User: What chemical problem does this site on ferredoxin from Candidatus Woesearchaeota archaeon pose for a nanobody?

Expert: Its strands and loops mix lysines and glutamates with hydrophobic side chains, so a binder must cover nonpolar patches while accommodating both kinds of charge. All structures and outcomes here are computed, not measured.

User: Here are the sequences, numbered sequentially rather than by an antibody scheme.

Target: MGKKYKIIYDKKGCIGGTICADVAPDFWKMEGDIATLTKPSAQKNEEYEELIIDEKDLQINIEAAEGCPVYVIKIIDLETGEQIVPKPR

Starting nanobody: QVQLQESGGGLVQAGGSLRLSCAASGYTISDDTVGWYRQAPGKEREFVAAILSLGGTHYADSVKGRFTISRDNAKNTVYLQMNSLKPEDTAVYYCAALDTSGLPRLYWGQGTQVTVSS

What happens with leucine 52 to isoleucine in CDR2 and leucine 98 to phenylalanine in CDR3?

Expert: Predicted affinity falls sharply, and no reliable pose emerges. Originally, the binder's Leu52 rests against the target's Lys6, Glu50 and Ile52, and Leu98 against its Ile76. Either new shape could disturb that fit.

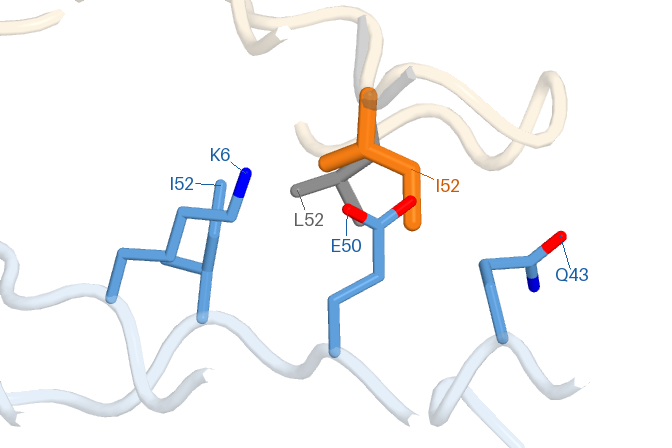
Leucine 52 to isoleucine, overlaid on the earlier pose near target Lys6, Glu50 and Ile52, with the old side chain gray, the new orange and target residues blue. In every panel, a dashed line is a polar contact in that particular model; only those that persist from model to model count as bonds in the text.

User: What about threonine 33 to glutamate, histidine 58 to isoleucine and leucine 106 to threonine?

Expert: This variant badly underperforms in silico, with no dependable placement. It alters a CDR1 hydrogen bond to target Lys6, CDR2 packing on target Ile52, and CDR3 packing on target Glu79 and Thr80, so the cause cannot be singled out.

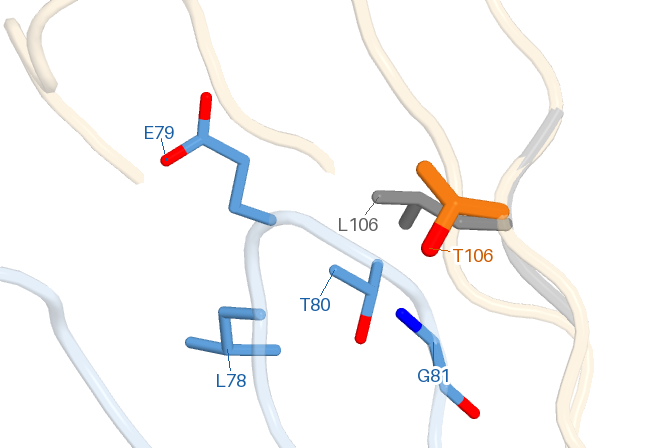
Leucine 106 to threonine, overlaid on the earlier pose near target Glu79 and Thr80.

User: Leucine 54 to glycine, histidine 58 to tyrosine and threonine 100 to histidine?

Expert: Predicted affinity decreases steeply, and the pose is uncertain. Thr100 only grazes target Ile76, but Leu54 in CDR2 nestles among the target's Gln43, Lys44, Asn45, Tyr48 and Glu50. Glycine removes that side chain, a plausible cost.

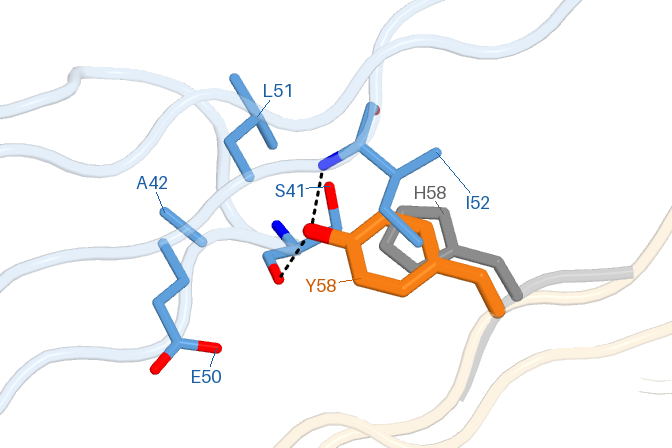
Histidine 58 to tyrosine, near target Ser41, Leu51 and Ile52.

User: Serine 53 to histidine, leucine 54 to valine and arginine 105 to threonine?

Expert: It underperforms in silico by a wide margin, without a trustworthy pose. Ser53 in CDR2 hydrogen-bonds to target Tyr48 and Glu50, while Arg105 in CDR3 just brushes target Gly81. Valine's shorter reach may matter, but it is not isolated.

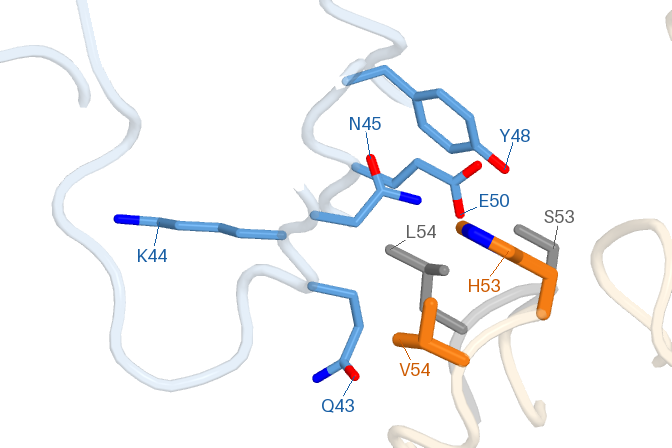
Leucine 54 to valine and serine 53 to histidine, near target Gln43, Tyr48 and Glu50.

User: Serine 53 to aspartate with leucine 106 to phenylalanine?

Expert: Predicted affinity falls a long way, and the docking is unresolved. Aspartate may repel the target's Glu50, which serine hydrogen-bonds to, or phenylalanine may crowd the target's Glu79 and Thr80.

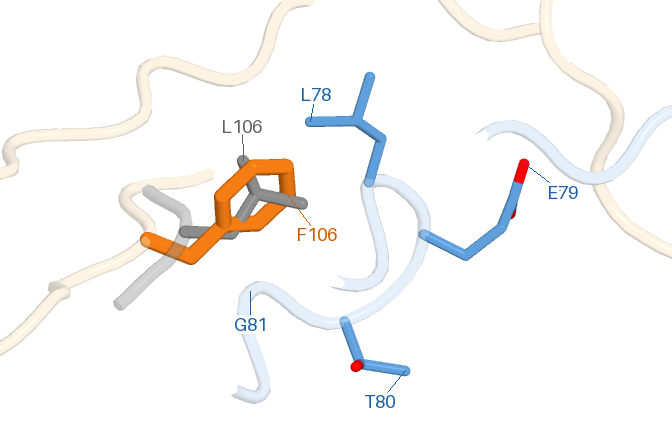
Leucine 106 to phenylalanine, near target Glu79 and Thr80.

User: Serine 53 to glutamate with glycine 56 to alanine?

Expert: There is a large decrease in predicted affinity. Glu53 keeps the hydrogen bond to target Tyr48 and the backbone bond to Glu50, but brings negative charge close to that glutamate, which is probably unfavorable. Ala56 packs against target Gln43 where glycine made a backbone hydrogen bond, and the binder's Leu54 loses target Asn45.

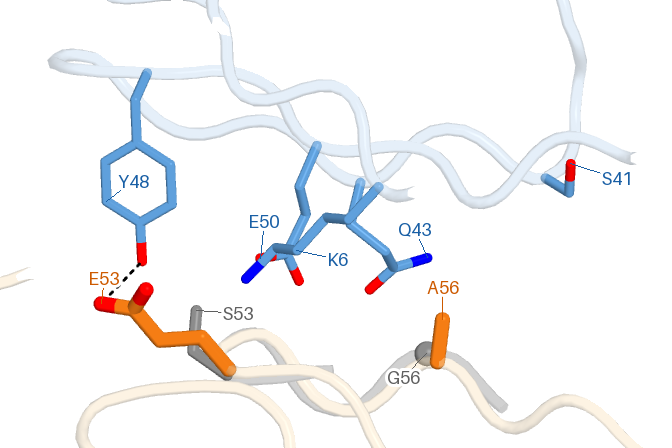
Serine 53 to glutamate and glycine 56 to alanine, near target Gln43, Tyr48 and Glu50.

User: Leucine 54 to histidine with histidine 58 to tryptophan?

Expert: The pair greatly underperforms in silico and yields no credible pose. A polar ring may suit leucine's niche by target Tyr48 poorly, or tryptophan may be awkward against target Ile52.

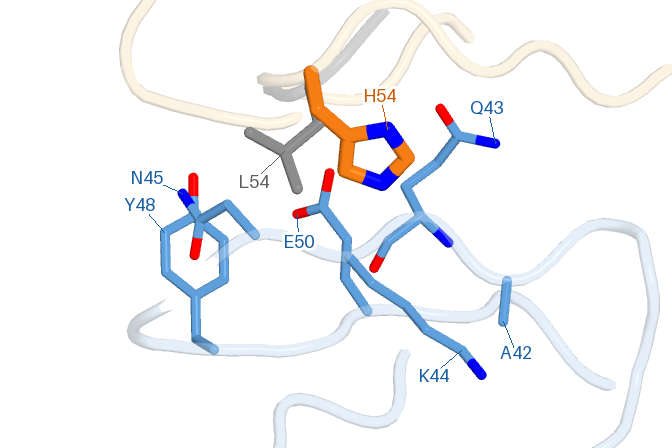
Leucine 54 to histidine, overlaid on the earlier pose near target Gln43, Tyr48 and Glu50.

User: Leucine 52 to tyrosine, glycine 55 to aspartate and leucine 106 to proline?

Expert: Predicted affinity falls steeply, leaving the placement unknown. Two packing leucines go at once, along with a CDR2 glycine that skims target Gln43. Proline also restricts the backbone, so several explanations compete.

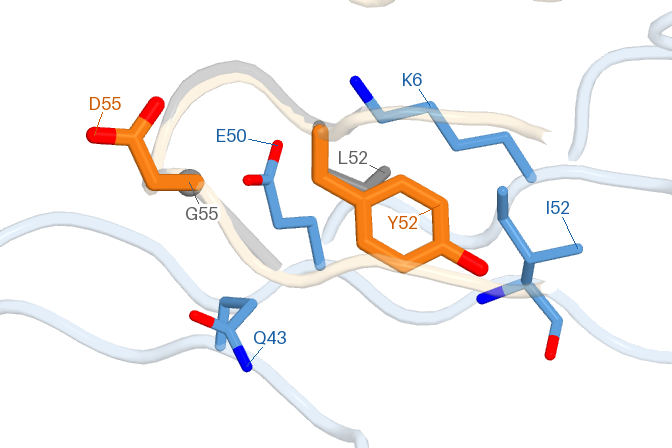
Leucine 52 to tyrosine and glycine 55 to aspartate, overlaid on the earlier pose near target Lys6, Gln43 and Ile52.

User: Leucine 98 to phenylalanine alone?

Expert: Predicted affinity decreases sharply, with no reliable pose. This substitution is therefore damaging even without the change at 52. Leucine's contact with target Ile76 apparently leaves little room for a rigid ring.

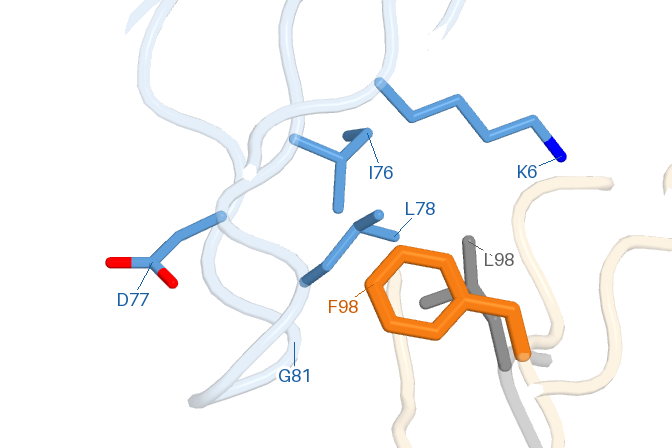
Leucine 98 to phenylalanine, near target Ile76 and Leu78.

User: Serine 53 to lysine with leucine 54 to tyrosine?

Expert: This one heavily underperforms in silico, and its pose is unsettled. It replaces both serine's hydroxyl and leucine's packing beside target Tyr48 and Glu50, and either could be responsible.

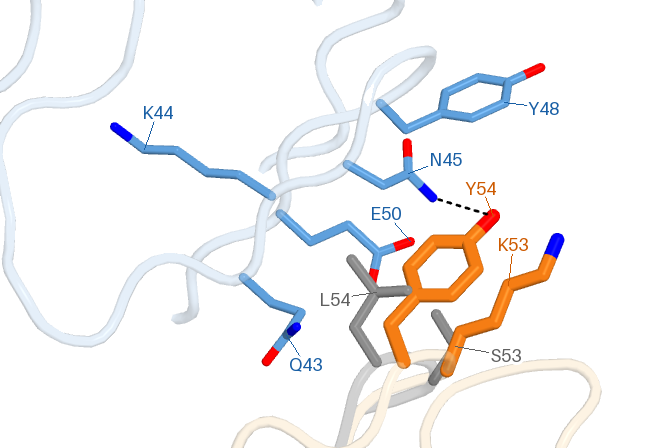
Leucine 54 to tyrosine and serine 53 to lysine, near target Asn45, Tyr48 and Glu50.

User: Aspartate 32 to glutamate, in CDR1?

Expert: Predicted affinity falls, though less drastically. Asp32 forms a salt bridge with target Lys6, whereas the longer Glu32 holds no lasting contact. Keeping the charge does not preserve the interaction, and the starting design remains the incumbent.

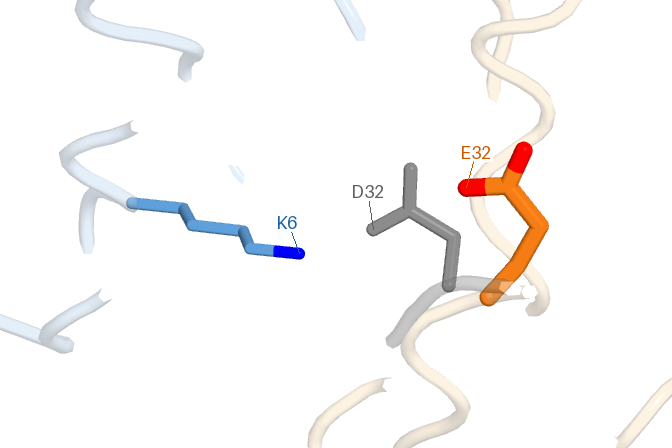
Aspartate 32 to glutamate, near target Lys6.

User: Serine 53 to lysine with histidine 58 to tyrosine?

Expert: Predicted affinity rises, making this the incumbent. Lys53 gives up serine's side-chain hydrogen bonds but lies against target Tyr48 and retains the backbone bond to Glu50. Where histidine touched only target Ile52, Tyr58 packs against Ser41, Leu51 and Ile52 and hydrogen-bonds to the backbones of Ser41 and Ile52. This may outweigh the binder's lost Gly56 bond to target Gln43. Both substitutions appeared earlier alongside replacements of Leu54, which casts suspicion on those replacements.

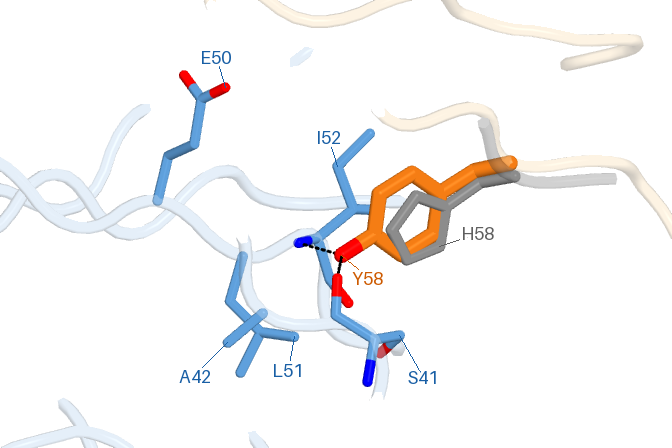
Histidine 58 to tyrosine, near target Ser41, Leu51 and Ile52.

User: On that incumbent, leucine 98 to tyrosine?

Expert: It severely underperforms in silico, with no convincing pose. As with phenylalanine, an aromatic ring seems unable to reproduce leucine's fit against target Ile76.

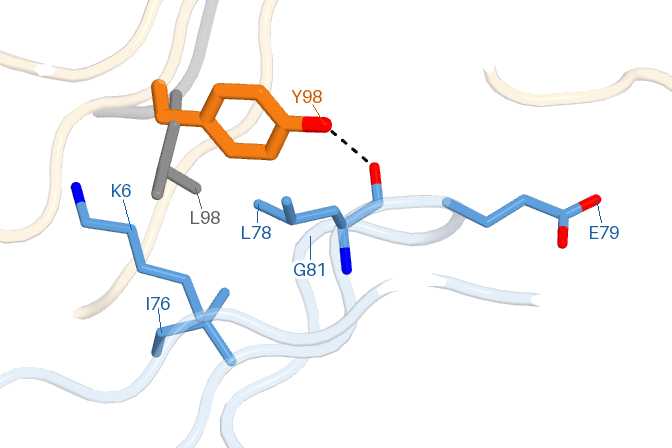
Leucine 98 to tyrosine, near target Ile76 and Leu78.

User: Threonine 33 to serine, leucine 54 to asparagine and leucine 106 to serine?

Expert: Predicted affinity decreases greatly, and the pose is indeterminate. Serine could in principle keep the hydrogen bond to target Lys6, but turning both leucines polar probably sacrifices packing near target Tyr48 and Thr80.

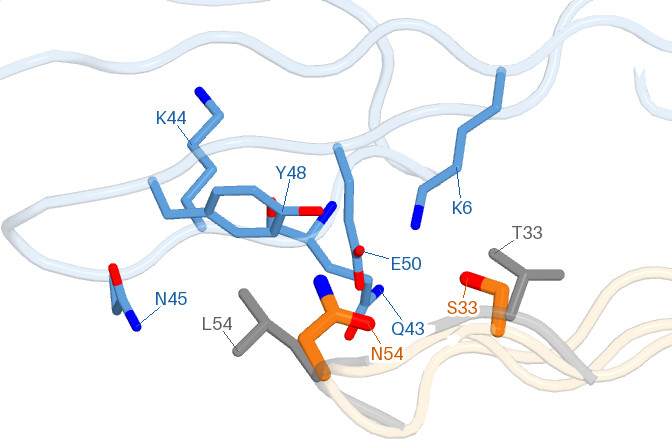
Leucine 54 to asparagine and threonine 33 to serine, overlaid on the earlier pose near target Lys6, Tyr48 and Glu50.

User: Tyrosine 58 to asparagine, threonine 100 to aspartate and serine 101 to lysine?

Expert: The variant outperforms the incumbent in silico and replaces it. Asn58 trades tyrosine's wider contacts for a hydrogen bond to target Lys4, while still touching Ile52. Asp100 forms a salt bridge with target Lys74, where threonine only brushed Ile8 and Ile76. Position 101 makes no persistent contact either way.

Elsewhere, the binder's Arg45 regains its salt bridge to target Glu79, Gly56 rebonds to Gln43, and Leu106 reaches Gly81. The binder's Asp32 is also no longer close to target Glu50. Better charge pairing may explain the gain, but no single substitution can be credited.

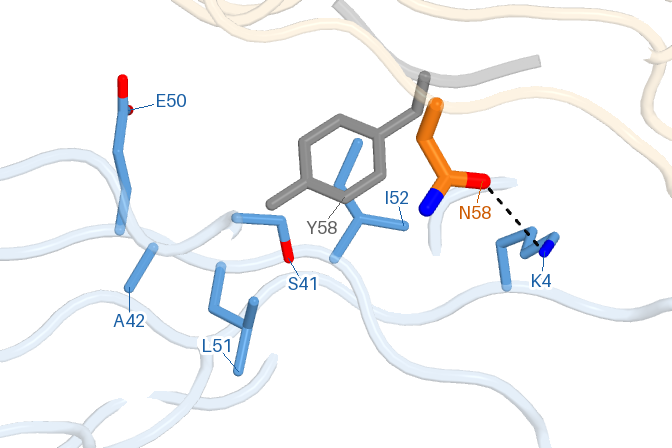
Tyrosine 58 to asparagine, near target Lys4, Ser41 and Ile52.

User: Glycine 55 to tyrosine with leucine 98 to arginine?

Expert: Predicted affinity falls markedly, and no firm pose results. Arginine puts a charge where leucine meets the target's nonpolar Ile76, a likely mismatch, though added bulk near target Gln43 could also contribute.

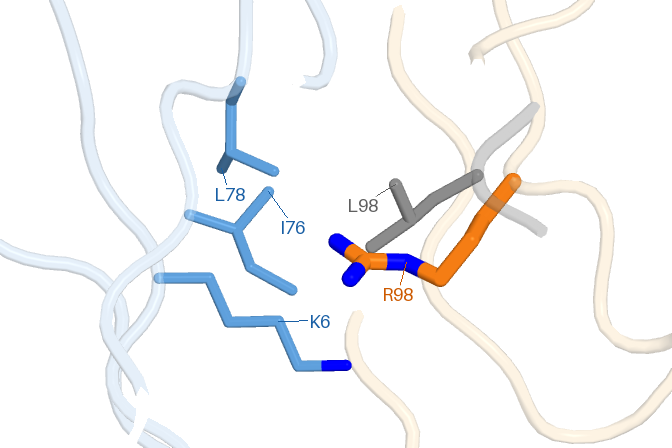
Leucine 98 to arginine, overlaid on the earlier pose near target Ile76 and Leu78.

User: Aspartate 32 to leucine?

Expert: Predicted affinity increases, and this becomes the incumbent. Leu32 makes no stable contact, so its predecessor's salt bridge to target Lys6 goes, as does Asp100's to Lys74. However, the binder's Thr33 now packs against Lys6, and framework Tyr37 gains packing and a backbone hydrogen bond with target Glu79.

Glutamate also lost the Lys6 bridge yet fared worse, on a different background. Asp100 now pairs with Lys6, perhaps making an acid at 32 dispensable, but the contacts do not fully explain the gain.

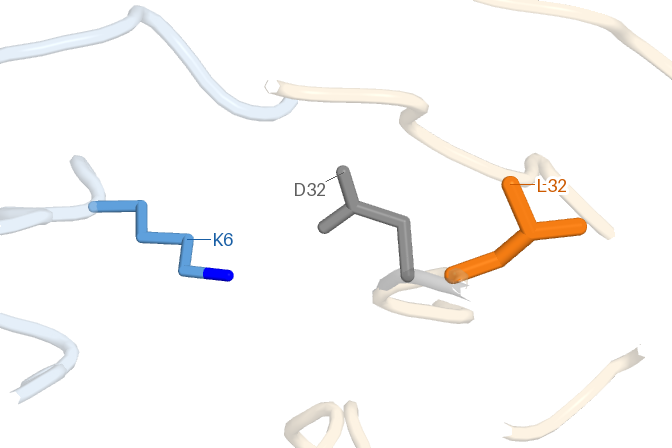
Aspartate 32 to leucine, near target Lys6.

User: Leucine 54 to serine?

Expert: It underperforms in silico by a large margin. Ser54 keeps the backbone bond to target Glu50 and adds a side-chain one, but of leucine's packing partners only Gln43 remains. The binder's Gly56 bond to Gln43 and Arg45 packing on Glu79 also disappear. An extra hydrogen bond apparently cannot replace leucine's broad packing.

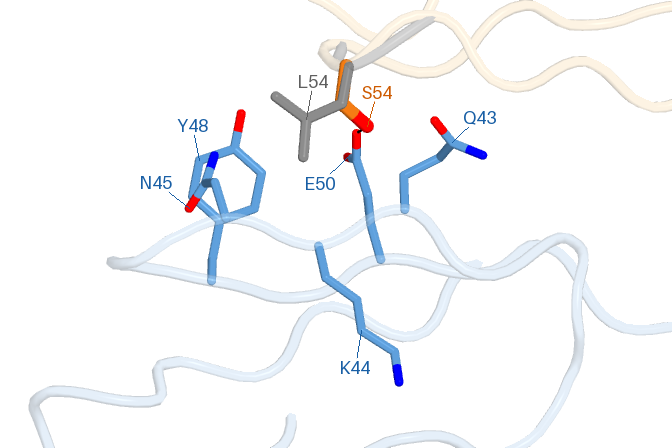
Leucine 54 to serine, near target Gln43, Tyr48 and Glu50.

User: Which design is best overall?

Expert: The incumbent carrying Leu32, Lys53, Asn58, Asp100 and Lys101. Its predicted affinity is far above the starting design's, and its interface is confidently modelled.

Final nanobody: QVQLQESGGGLVQAGGSLRLSCAASGYTISDLTVGWYRQAPGKEREFVAAILKLGGTNYADSVKGRFTISRDNAKNTVYLQMNSLKPEDTAVYYCAALDDKGLPRLYWGQGTQVTVSS

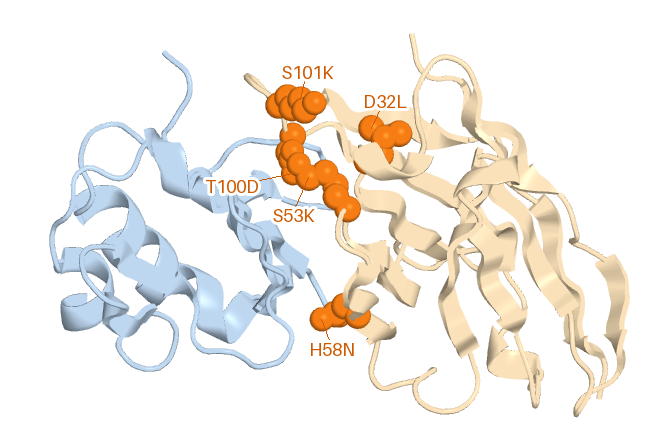
The final complex, with the target pale blue, the binder pale orange and side chains that differ from the start as orange spheres.

User: What does this target want from a binder?

Expert: The predictions most clearly favor leucine at binder position 54, among target residues 43 to 45, Tyr48 and Glu50, and at 98, against target Ile76. They also support keeping Leu52, Leu106, Thr33, Gly55 and Gly56, although these changed only in combinations. Framework Tyr37, Arg45 and Trp108 hold the target's Glu79, and Phe47 covers its Lys4.

Around that core, they favor a combination of lysine at 53 against target Tyr48, a hydrogen-bonding residue at 58, aspartate at 100 near the target's lysines, and leucine at 32. They disfavor aromatic rings at 98, shrinking Leu54, glutamate at 32 and, less certainly, acids at 53 beside the target's Glu50.